Q: One target lysine is touched by both chains of this antibody Fv. The target is a bacterial tRNA-binding domain-containing protein: MNKPIVEYNDFEKLEILTGTILEATENAKAKKPAYILKIDFGQKVGIKFSSAQITNYSTEELINRQVVAVCNFEKKNIAGIESEVLVLGSIEENKVILLQPDIKVKNGSPVI

The starting design, numbered sequentially along each chain, is: VH: EVQLQQSGPELVKPGASVKVSCKASGYIFTDYDIYWVKQNHGESLEWIAYIDPHYGRTFYNQKFQGKATVTLDKSSSTAFMHLNSLTSEDSAVYYCARSDVDGAFWGQGTLVTVSA VL: QAVVTQESALTTSPGETVTLTCRSSTGAITKTYSLNWVQEKPDHLFSGLIGVRNNRLPGVPARFSGSLTGDKAVLTITGAQTEDEAIYFCALDGVVEVVFGGGTKLTVL

Folding the sequences together gives this model.
């Protein structure tokens, strides 16, 4: 994929934070199989919700898992759920493989 | 009711470009992704590209990288696929389709014929 | 890389029950149903039949049903009719990619 070269300031515009998944439930109305995630980004940022196409994971695997998310997009209504953050992952074999810190960090920790 | 109305057939020369449109109605356009499919002479189907109207994200089948470009116009609820540098191998029927947990909804197809 | 395999052709008779199968090389469809069925009738007329949750689309006759066992999806037509003569594709709909089977030509004699 040949995206244009960007400036460092383009990267700095993104608010990328670590959070912990507290809850994962199936989004029965989503256009594709997805979970509604409740994610703790710490006291300052608080609880945020996301609709994520990660049903290759069980909900048990997801609870208390740390994730990396972009937190400063406009909120979107996805199948009746207000999705506030974009959880990041790699695409492998048509599935999302979640990103996380190698070692647990505080919720709300910035990603640089 | 959900409908995807595609633009009419195209007859073009090798080296030309074509733009296929897919106008959606009967649902909230930004709630559902659109994908594009090529039906080859042998009736086999190939996925070309996927567009997420929510974020404007696109994902292409590697085979069609550089060949196809997909875009959309939210105000007209229309998706577009642009094919460039056409050859006889690009002669096919092209479809847009909406992906949905309730099933797939297909456009009527657009015949593209590349003739010298 | 996923490969989706279907029977190339099947023949049945009006009133008979016929099953079409669809198998994915990437193994079981876990936790969600990611495979759907579409029908192609003459003049490239595509219609969705069975969605990723094995649900019938609105307007699809009750004789069509879908089921899923591991890496195998089955489309069943209970009491086939002559208008069911068509090509049936299954599609594996992942996060962004769609992988189609080769299609099964159903003849109803």
């Amino acid at each position: 994929m040949n995206k244009p070269i960007v400036e460092y300031n383009d990267f700095e515009k993104l608010e990328i934070l670590t959070g912990t998944i507290l809850e994962a439930t199936e989004n029965a109305k989503a256009k594709k199989p997805a979970y509604i995630l409740k994610i703790d980004f710490g006291q300052k940022v608080g609880i945020k919700f996301s609709s994520a196409q990660i049903t290759n994971y069980s909900t048990e695997e997801l609870i208390n898992r740390q994730v990396v998310a972009v937190c400063n997009f406009e909120k979107k209504n996805i199948a009746g759920i207000e999705s506030e953050v974009l959880v990041l992952g790699s695409i492998e074999e048509n599935k999302v493989i979640l990103l996380q810190p190698d070692i647990k960090v505080k919720n709300g920790s910035p990603v640089i | 009711e959900v409908q995807l109305q595609q633009s009419g057939p195209e007859l073009v020369k090798p080296g030309a470009s074509v733009k296929v449109s897919c106008k959606a109605s009967g649902y909230i356009f930004t709630d559902y992704d659109i994908y594009w499919v090529k039906q080859n002479h042998g009736e086999s189907l190939e996925w070309i590209a996927y567009i997420d109207p929510h974020y404007g994200r696109t994902f292409y089948n590697q085979k069609f990288q550089g060949k196809a470009t997909v875009t959309l116009d939210k105000s007209s609820s229309t998706a577009f696929m642009h094919l460039n540098s056409l050859t006889s191998e690009d002669s096919a029927v092209y479809y847009c389709a909406r992906s949905d947990v309730d099933g797939a909804f297909w456009g009527q197809g657009t015949l593209v014929t590349v003739s010298a | 890389q996923a490969v989706v395999t279907q029977e190339s052709a099947l023949t049945t008779s009006p009133g008979e029950t016929v099953t079409l199968t669809c198998r994915s090389s990437t193994g079981a469809i876990t936790k969600t149903y990611s495979l759907n069925w579409v029908q192609e009738k003459p003049d490239h007329l595509f219609s969705g039949l069975i969605g990723v949750r094995n649900n019938r689309l609105p307007g699809v006759p009750a004789r069509f049903s879908g089921s899923l066992t591991g890496d195998k999806a089955v489309l069943t037509i209970t009491g086939a009719q002559t208008e069911d003569e068509a090509i049936y594709f299954c599609a594996l709909d992942g996060v962004v990619e769609v992988v189609f089977g080769g299609g099964t030509k159903l003849t109803v004699l």

What is that lysine doing?

A: Target K32 forms a salt bridge with light-chain D93 and a hydrogen bond with heavy-chain Y50. Every structure and outcome here is computed, not measured.

Q: The first round combines heavy-chain H54Y+S99D with light-chain E97S. H54 rests against target K76, S99 grazes target K31 and K32, and E97 contacts target N94. Can I order this without losing binding?

A: No, predicted binding drops. No reliable pose emerges, so the cause is unclear and the starting design remains the current lead.

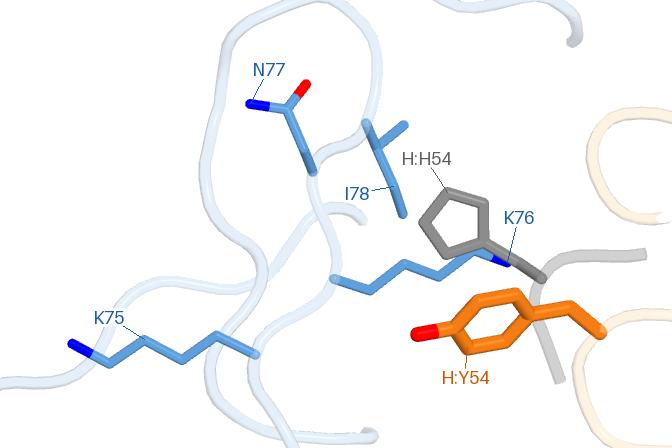
Heavy-chain H54Y near target K76 and N77, with the old side chain gray, the new orange and the target blue. In every panel, a dashed line is a polar contact in that particular model; the description keeps to bonds found in a majority of the models.

Q: Heavy-chain A104, in CDR-H3, has no steady target contact. What happens to binding with A104E?

A: It is predicted to rise sharply, making this the current lead. E104 makes no steady contact either, but heavy-chain Y35 replaces Y50 in hydrogen bonding to target K32, and heavy-chain H54 reaches target E74's backbone. The effect seems indirect, perhaps through loop shape or attraction to the lysine-rich site.

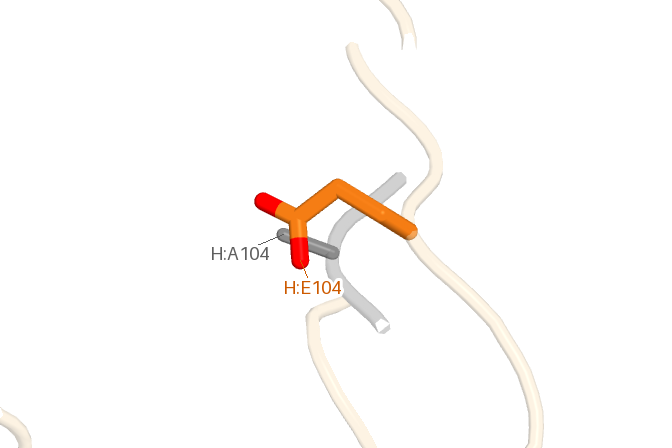
Heavy-chain A104E, the old binder overlaid on the new pose, with no target residue near enough to draw.

Q: Light-chain V52 lies against target K31. What does V52M do?

A: It weakens predicted binding. Methionine also reaches target K32 and P33, but heavy-chain Y35 and S99 lose their hydrogen bonds to target K32 and K31. Extra bulk may displace that loop.

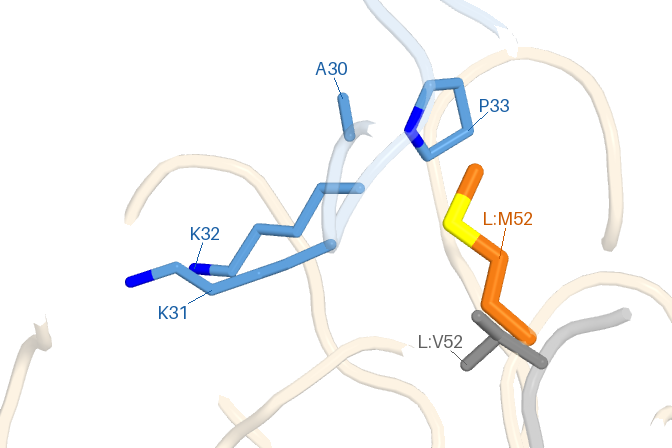
Light-chain V52M beside target K31, K32 and P33.

Q: Heavy-chain Y35 bonds to target K32, H54 contacts target E74 and K76, and V101 touches target K31. How does Y35W+H54D+V101M compare with the current lead?

A: It falls short in predicted affinity. D54 pairs with target K76 and M101 spreads over target K31 through P33, but W35 loses steady contact. No single mutation can be blamed.

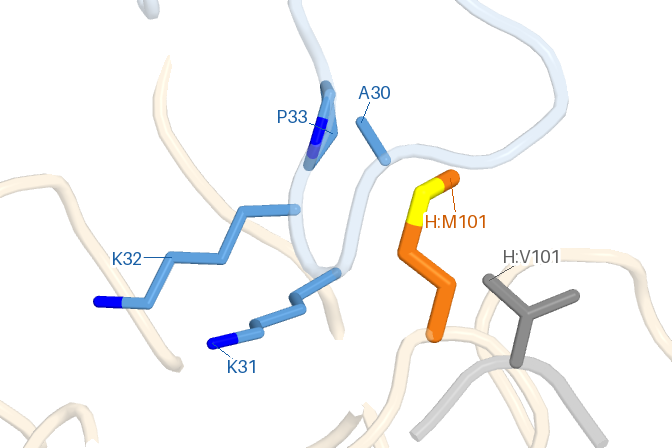
Heavy-chain V101M near target K31 through P33, the old binder overlaid on the new pose.

Q: Can I safely order heavy-chain H54D alone, replacing the histidine that bonds to target E74's backbone?

A: No, predicted binding drops steeply. Aspartate forms a salt bridge with target K76 but loses E74. It cannot donate histidine's hydrogen bond, and E74's charge may repel it.

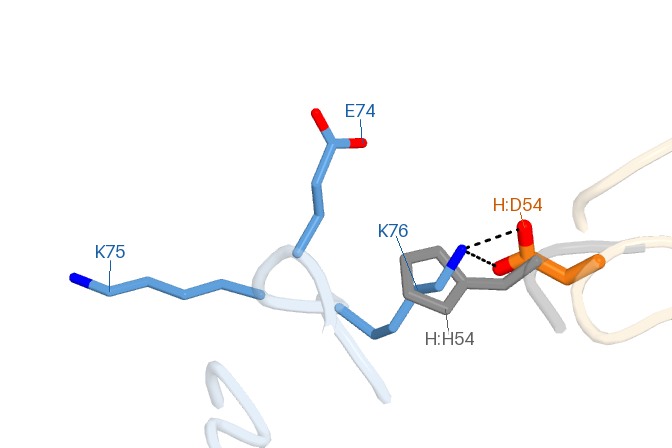
Heavy-chain H54D beside target E74, K75 and K76.

Q: What happens with heavy-chain H54W plus light-chain K31N+R53F? Besides H54's hold on target E74, K31 contacts target T55 and N56, and R53 bonds to the backbone of target A28 and A30.

A: Binding likely goes down in the model. W54 covers target E74 through K76, N31 only brushes the target, and F53 meets target P33. All three positions lose hydrogen bonds, which added aromatic surface apparently cannot replace.

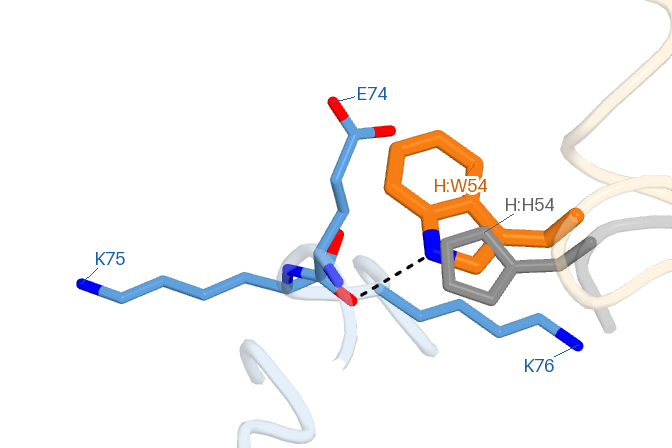
Heavy-chain H54W against target E74, K75 and K76.

Q: Light-chain T32 sits against target N56. What does T32W do?

A: It greatly weakens predicted binding. Tryptophan still touches N56, but neighboring light-chain K31 loses its bond to target T55, and heavy-chain Y35 and Y50 release target K32. The ring is probably too large here.

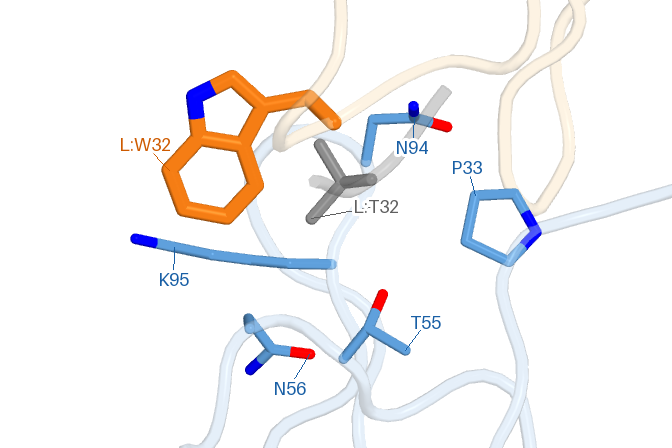
Light-chain T32W near target T55, N56 and N94.

Q: Heavy-chain Y55 packs against target F73 and K76. How does Y55V compare?

A: Its predicted affinity falls far short. Valine makes no steady contact, and neighboring H54 loses target E74. The aromatic ring's reach seems to support this whole patch.

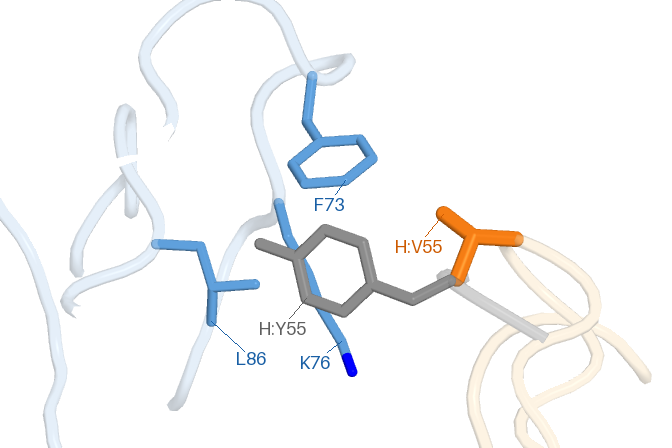
Heavy-chain Y55V with target F73, K76 and L86.

Q: Light-chain Y33 touches target N94, while S34 and R53 bond to the backbone of target K31 and of A28 and A30, respectively. Can I order Y33W+S34R+R53I without losing binding?

A: No, a large drop is predicted, with no dependable pose. Arginine might fit badly beside the target's lysines, but no contacts can confirm that.

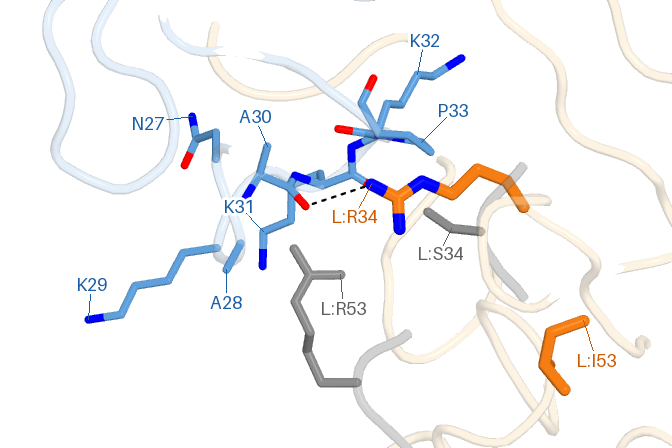
Light-chain S34R+R53I beside target N27 through P33.

Q: What happens with heavy-chain Y35H plus light-chain V95I+V96I? Y35 bonds to target K32; the valines bond through their backbones to target N94 and touch target V96 and I91, respectively.

A: Predicted binding goes down. I95 gains contacts, including target Q53 and K95, and I96 keeps valine's, but H35 has none that last. The shorter histidine plausibly cannot reach target K32, though it is not tested alone.

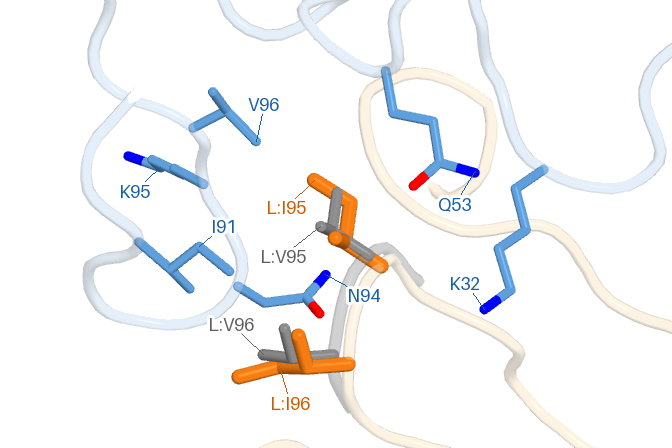
Light-chain V95I+V96I near target Q53, I91 and N94.

Q: Heavy-chain S99 bonds to target K31, light-chain K31 to target T55, and light-chain R53 to target A28 and A30. What does heavy-chain S99R plus light-chain K31R+R53K do?

A: It weakens predicted binding severely. K53 keeps arginine's bonds, but R99 loses contact and R31 shifts to target E26 and Y35. Added positive charge near target K31 may contribute.

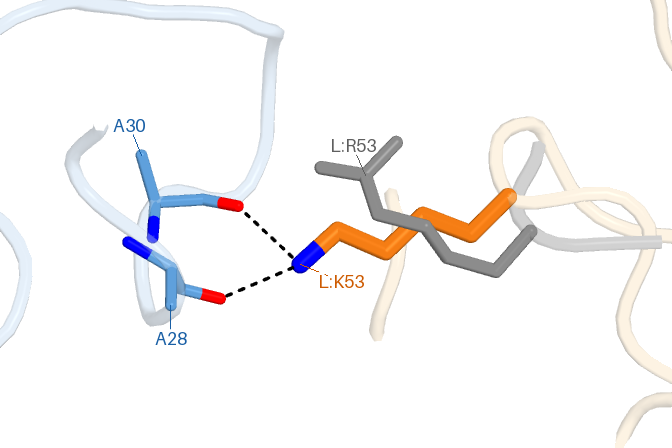
Light-chain R53K near target A28 and A30, the old binder overlaid on the new pose.

Q: How does light-chain T32L+R53K+V95I compare? The old residues contact target N56, A28 and A30, and N94 and V96, respectively.

A: It closely matches the current lead in predicted affinity and is not kept. L32 adds target K95, K53 adds target K29, and I95 adds target Q53. Heavy-chain Y50 takes over Y35's bond to target K32. Gains and losses may cancel.

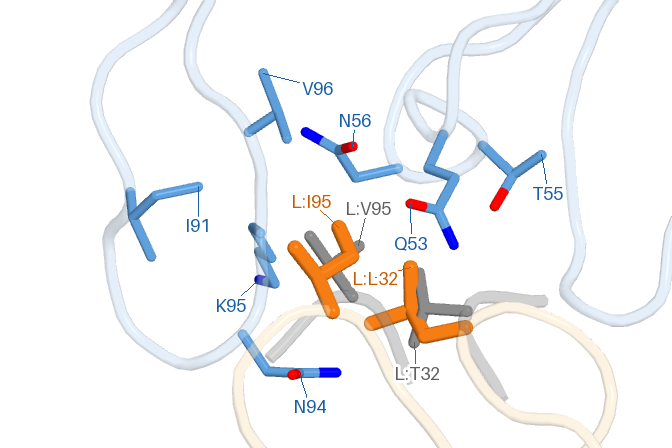
Light-chain V95I+T32L near target Q53, N56 and K95.

Q: Heavy-chain V101 and light-chain V52 both touch target K31, while light-chain K31 contacts target T55 and N56. Can I safely order heavy-chain V101E plus light-chain K31S+V52W?

A: No, predicted binding drops. E101 moves to target K29, S31 makes only glancing contact, and W52 covers target K31 through P33. The heavy-chain Y35 and S99 bonds vanish, as with V52M, again suggesting crowding.

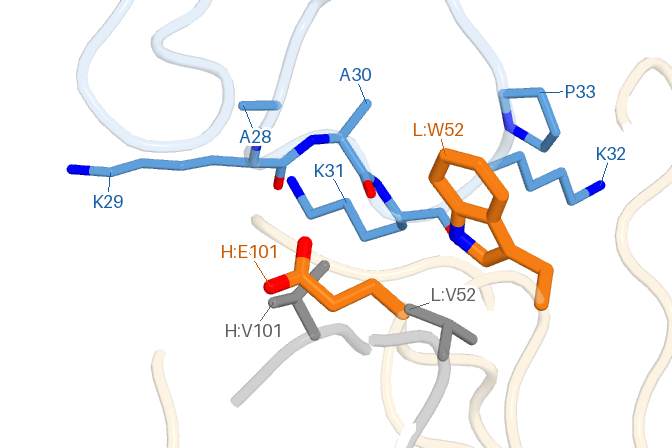
Light-chain V52W and heavy-chain V101E beside target A28 through P33.

Q: What happens with heavy-chain D100E plus light-chain R53S+V96E? D100 grazes target K31, R53 bonds to target A28 and A30, and V96 contacts target I91 and N94.

A: Predicted binding goes up, and this becomes the current lead. E100 bonds to target K31's backbone, S53 loses steady contact, and E96 keeps target I91 while adding a bond to N94's backbone. The new bonds and more negative charge may both help, but the credit is shared.

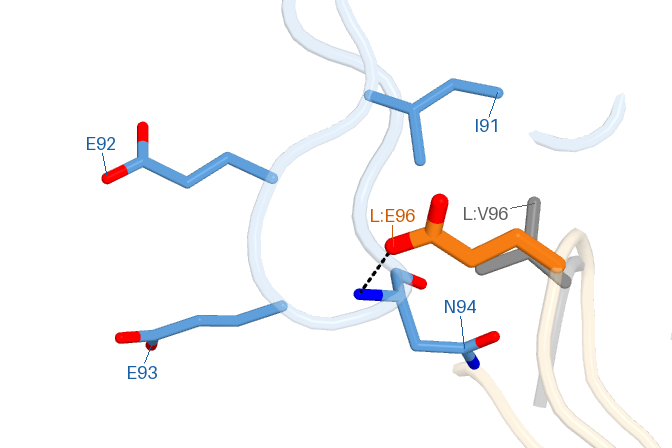
Light-chain V96E beside target I91 through N94.

Q: Heavy-chain E100 now bonds to target K31, heavy-chain G103 has no steady contact, and light-chain T32 touches target N56 and N94. What does heavy-chain E100D+G103N plus light-chain T32V do?

A: It strengthens predicted binding and becomes the current lead. D100 only brushes target K31, N103 has no steady contact, and V32 keeps threonine's contacts. Heavy-chain V101 shifts from target K31 to A30. These contacts do not explain the gain.

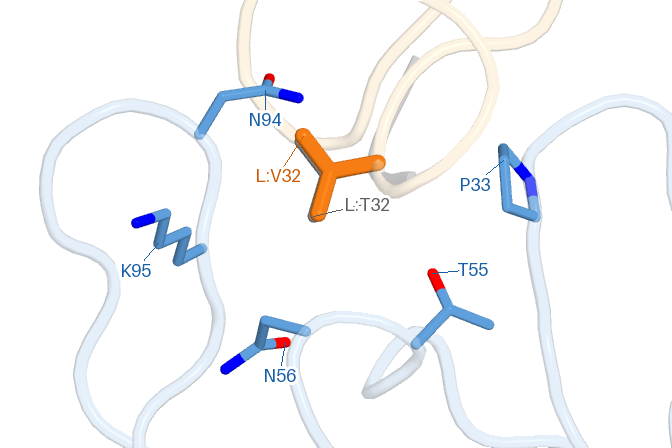
Light-chain T32V near target N56 and N94.

Q: Light-chain V95 touches target Q53 and V96, and its backbone bonds to target N94. How does V95T compare?

A: Predicted affinity is about level, so valine stays. Threonine keeps the backbone bond and trades packing for a hydrogen bond to target Q53, apparently an even exchange.

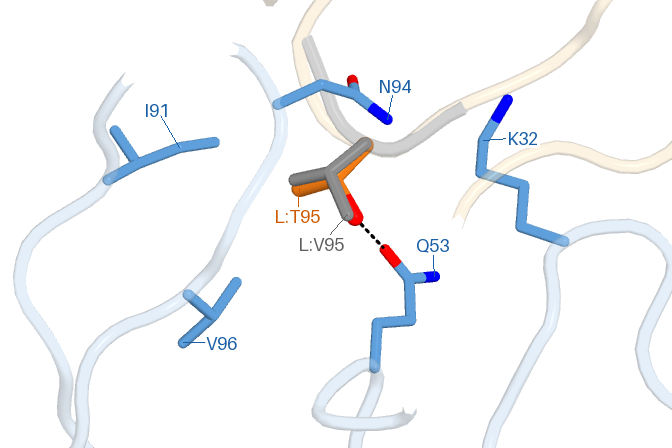
Light-chain V95T near target Q53, N94 and V96.

Q: Which design is best overall?

A: The one with heavy-chain G103N+A104E and light-chain T32V+R53S+V96E, predicted to bind far better than the start, with a confidently modelled interface: VH: EVQLQQSGPELVKPGASVKVSCKASGYIFTDYDIYWVKQNHGESLEWIAYIDPHYGRTFYNQKFQGKATVTLDKSSSTAFMHLNSLTSEDSAVYYCARSDVDNEFWGQGTLVTVSA VL: QAVVTQESALTTSPGETVTLTCRSSTGAITKVYSLNWVQEKPDHLFSGLIGVSNNRLPGVPARFSGSLTGDKAVLTITGAQTEDEAIYFCALDGVEEVVFGGGTKLTVL

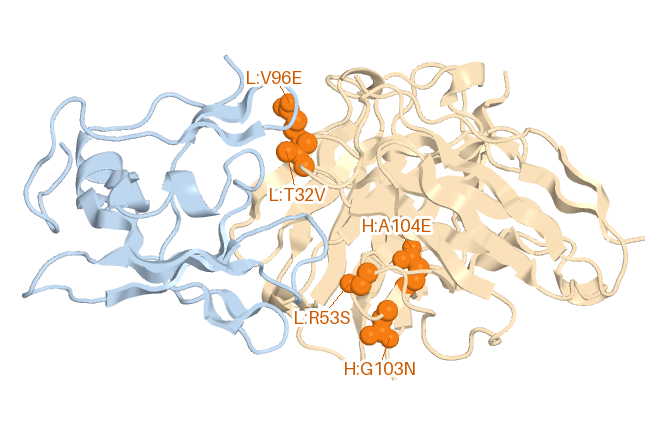
The final complex, target pale blue and binder pale orange, with side chains that differ from the start as orange spheres.

Q: What does this target want from a binder?

A: The predictions favor acidic and hydrogen-bonding partners for target K31 and K32: light-chain D93 with heavy-chain Y35 and S99. Around target F73, E74 and K76, they favor histidine at heavy-chain 54, tyrosine at 55 and aspartate at 52. Target N94 is held largely by the backbone of light-chain 95 to 97, where valine or threonine suits 95 and glutamate at 96 belongs to an improving combination.

Glutamate at heavy-chain 104 gives the clearest predicted gain, without steady target contact. Acid is not favored everywhere, though: avoid aspartate at heavy-chain 54. Also avoid tryptophan at light-chain 32, added bulk at light-chain 52, and shrinking heavy-chain Y55 to valine. Extra contacts tend not to pay when they disturb the existing hydrogen bonds.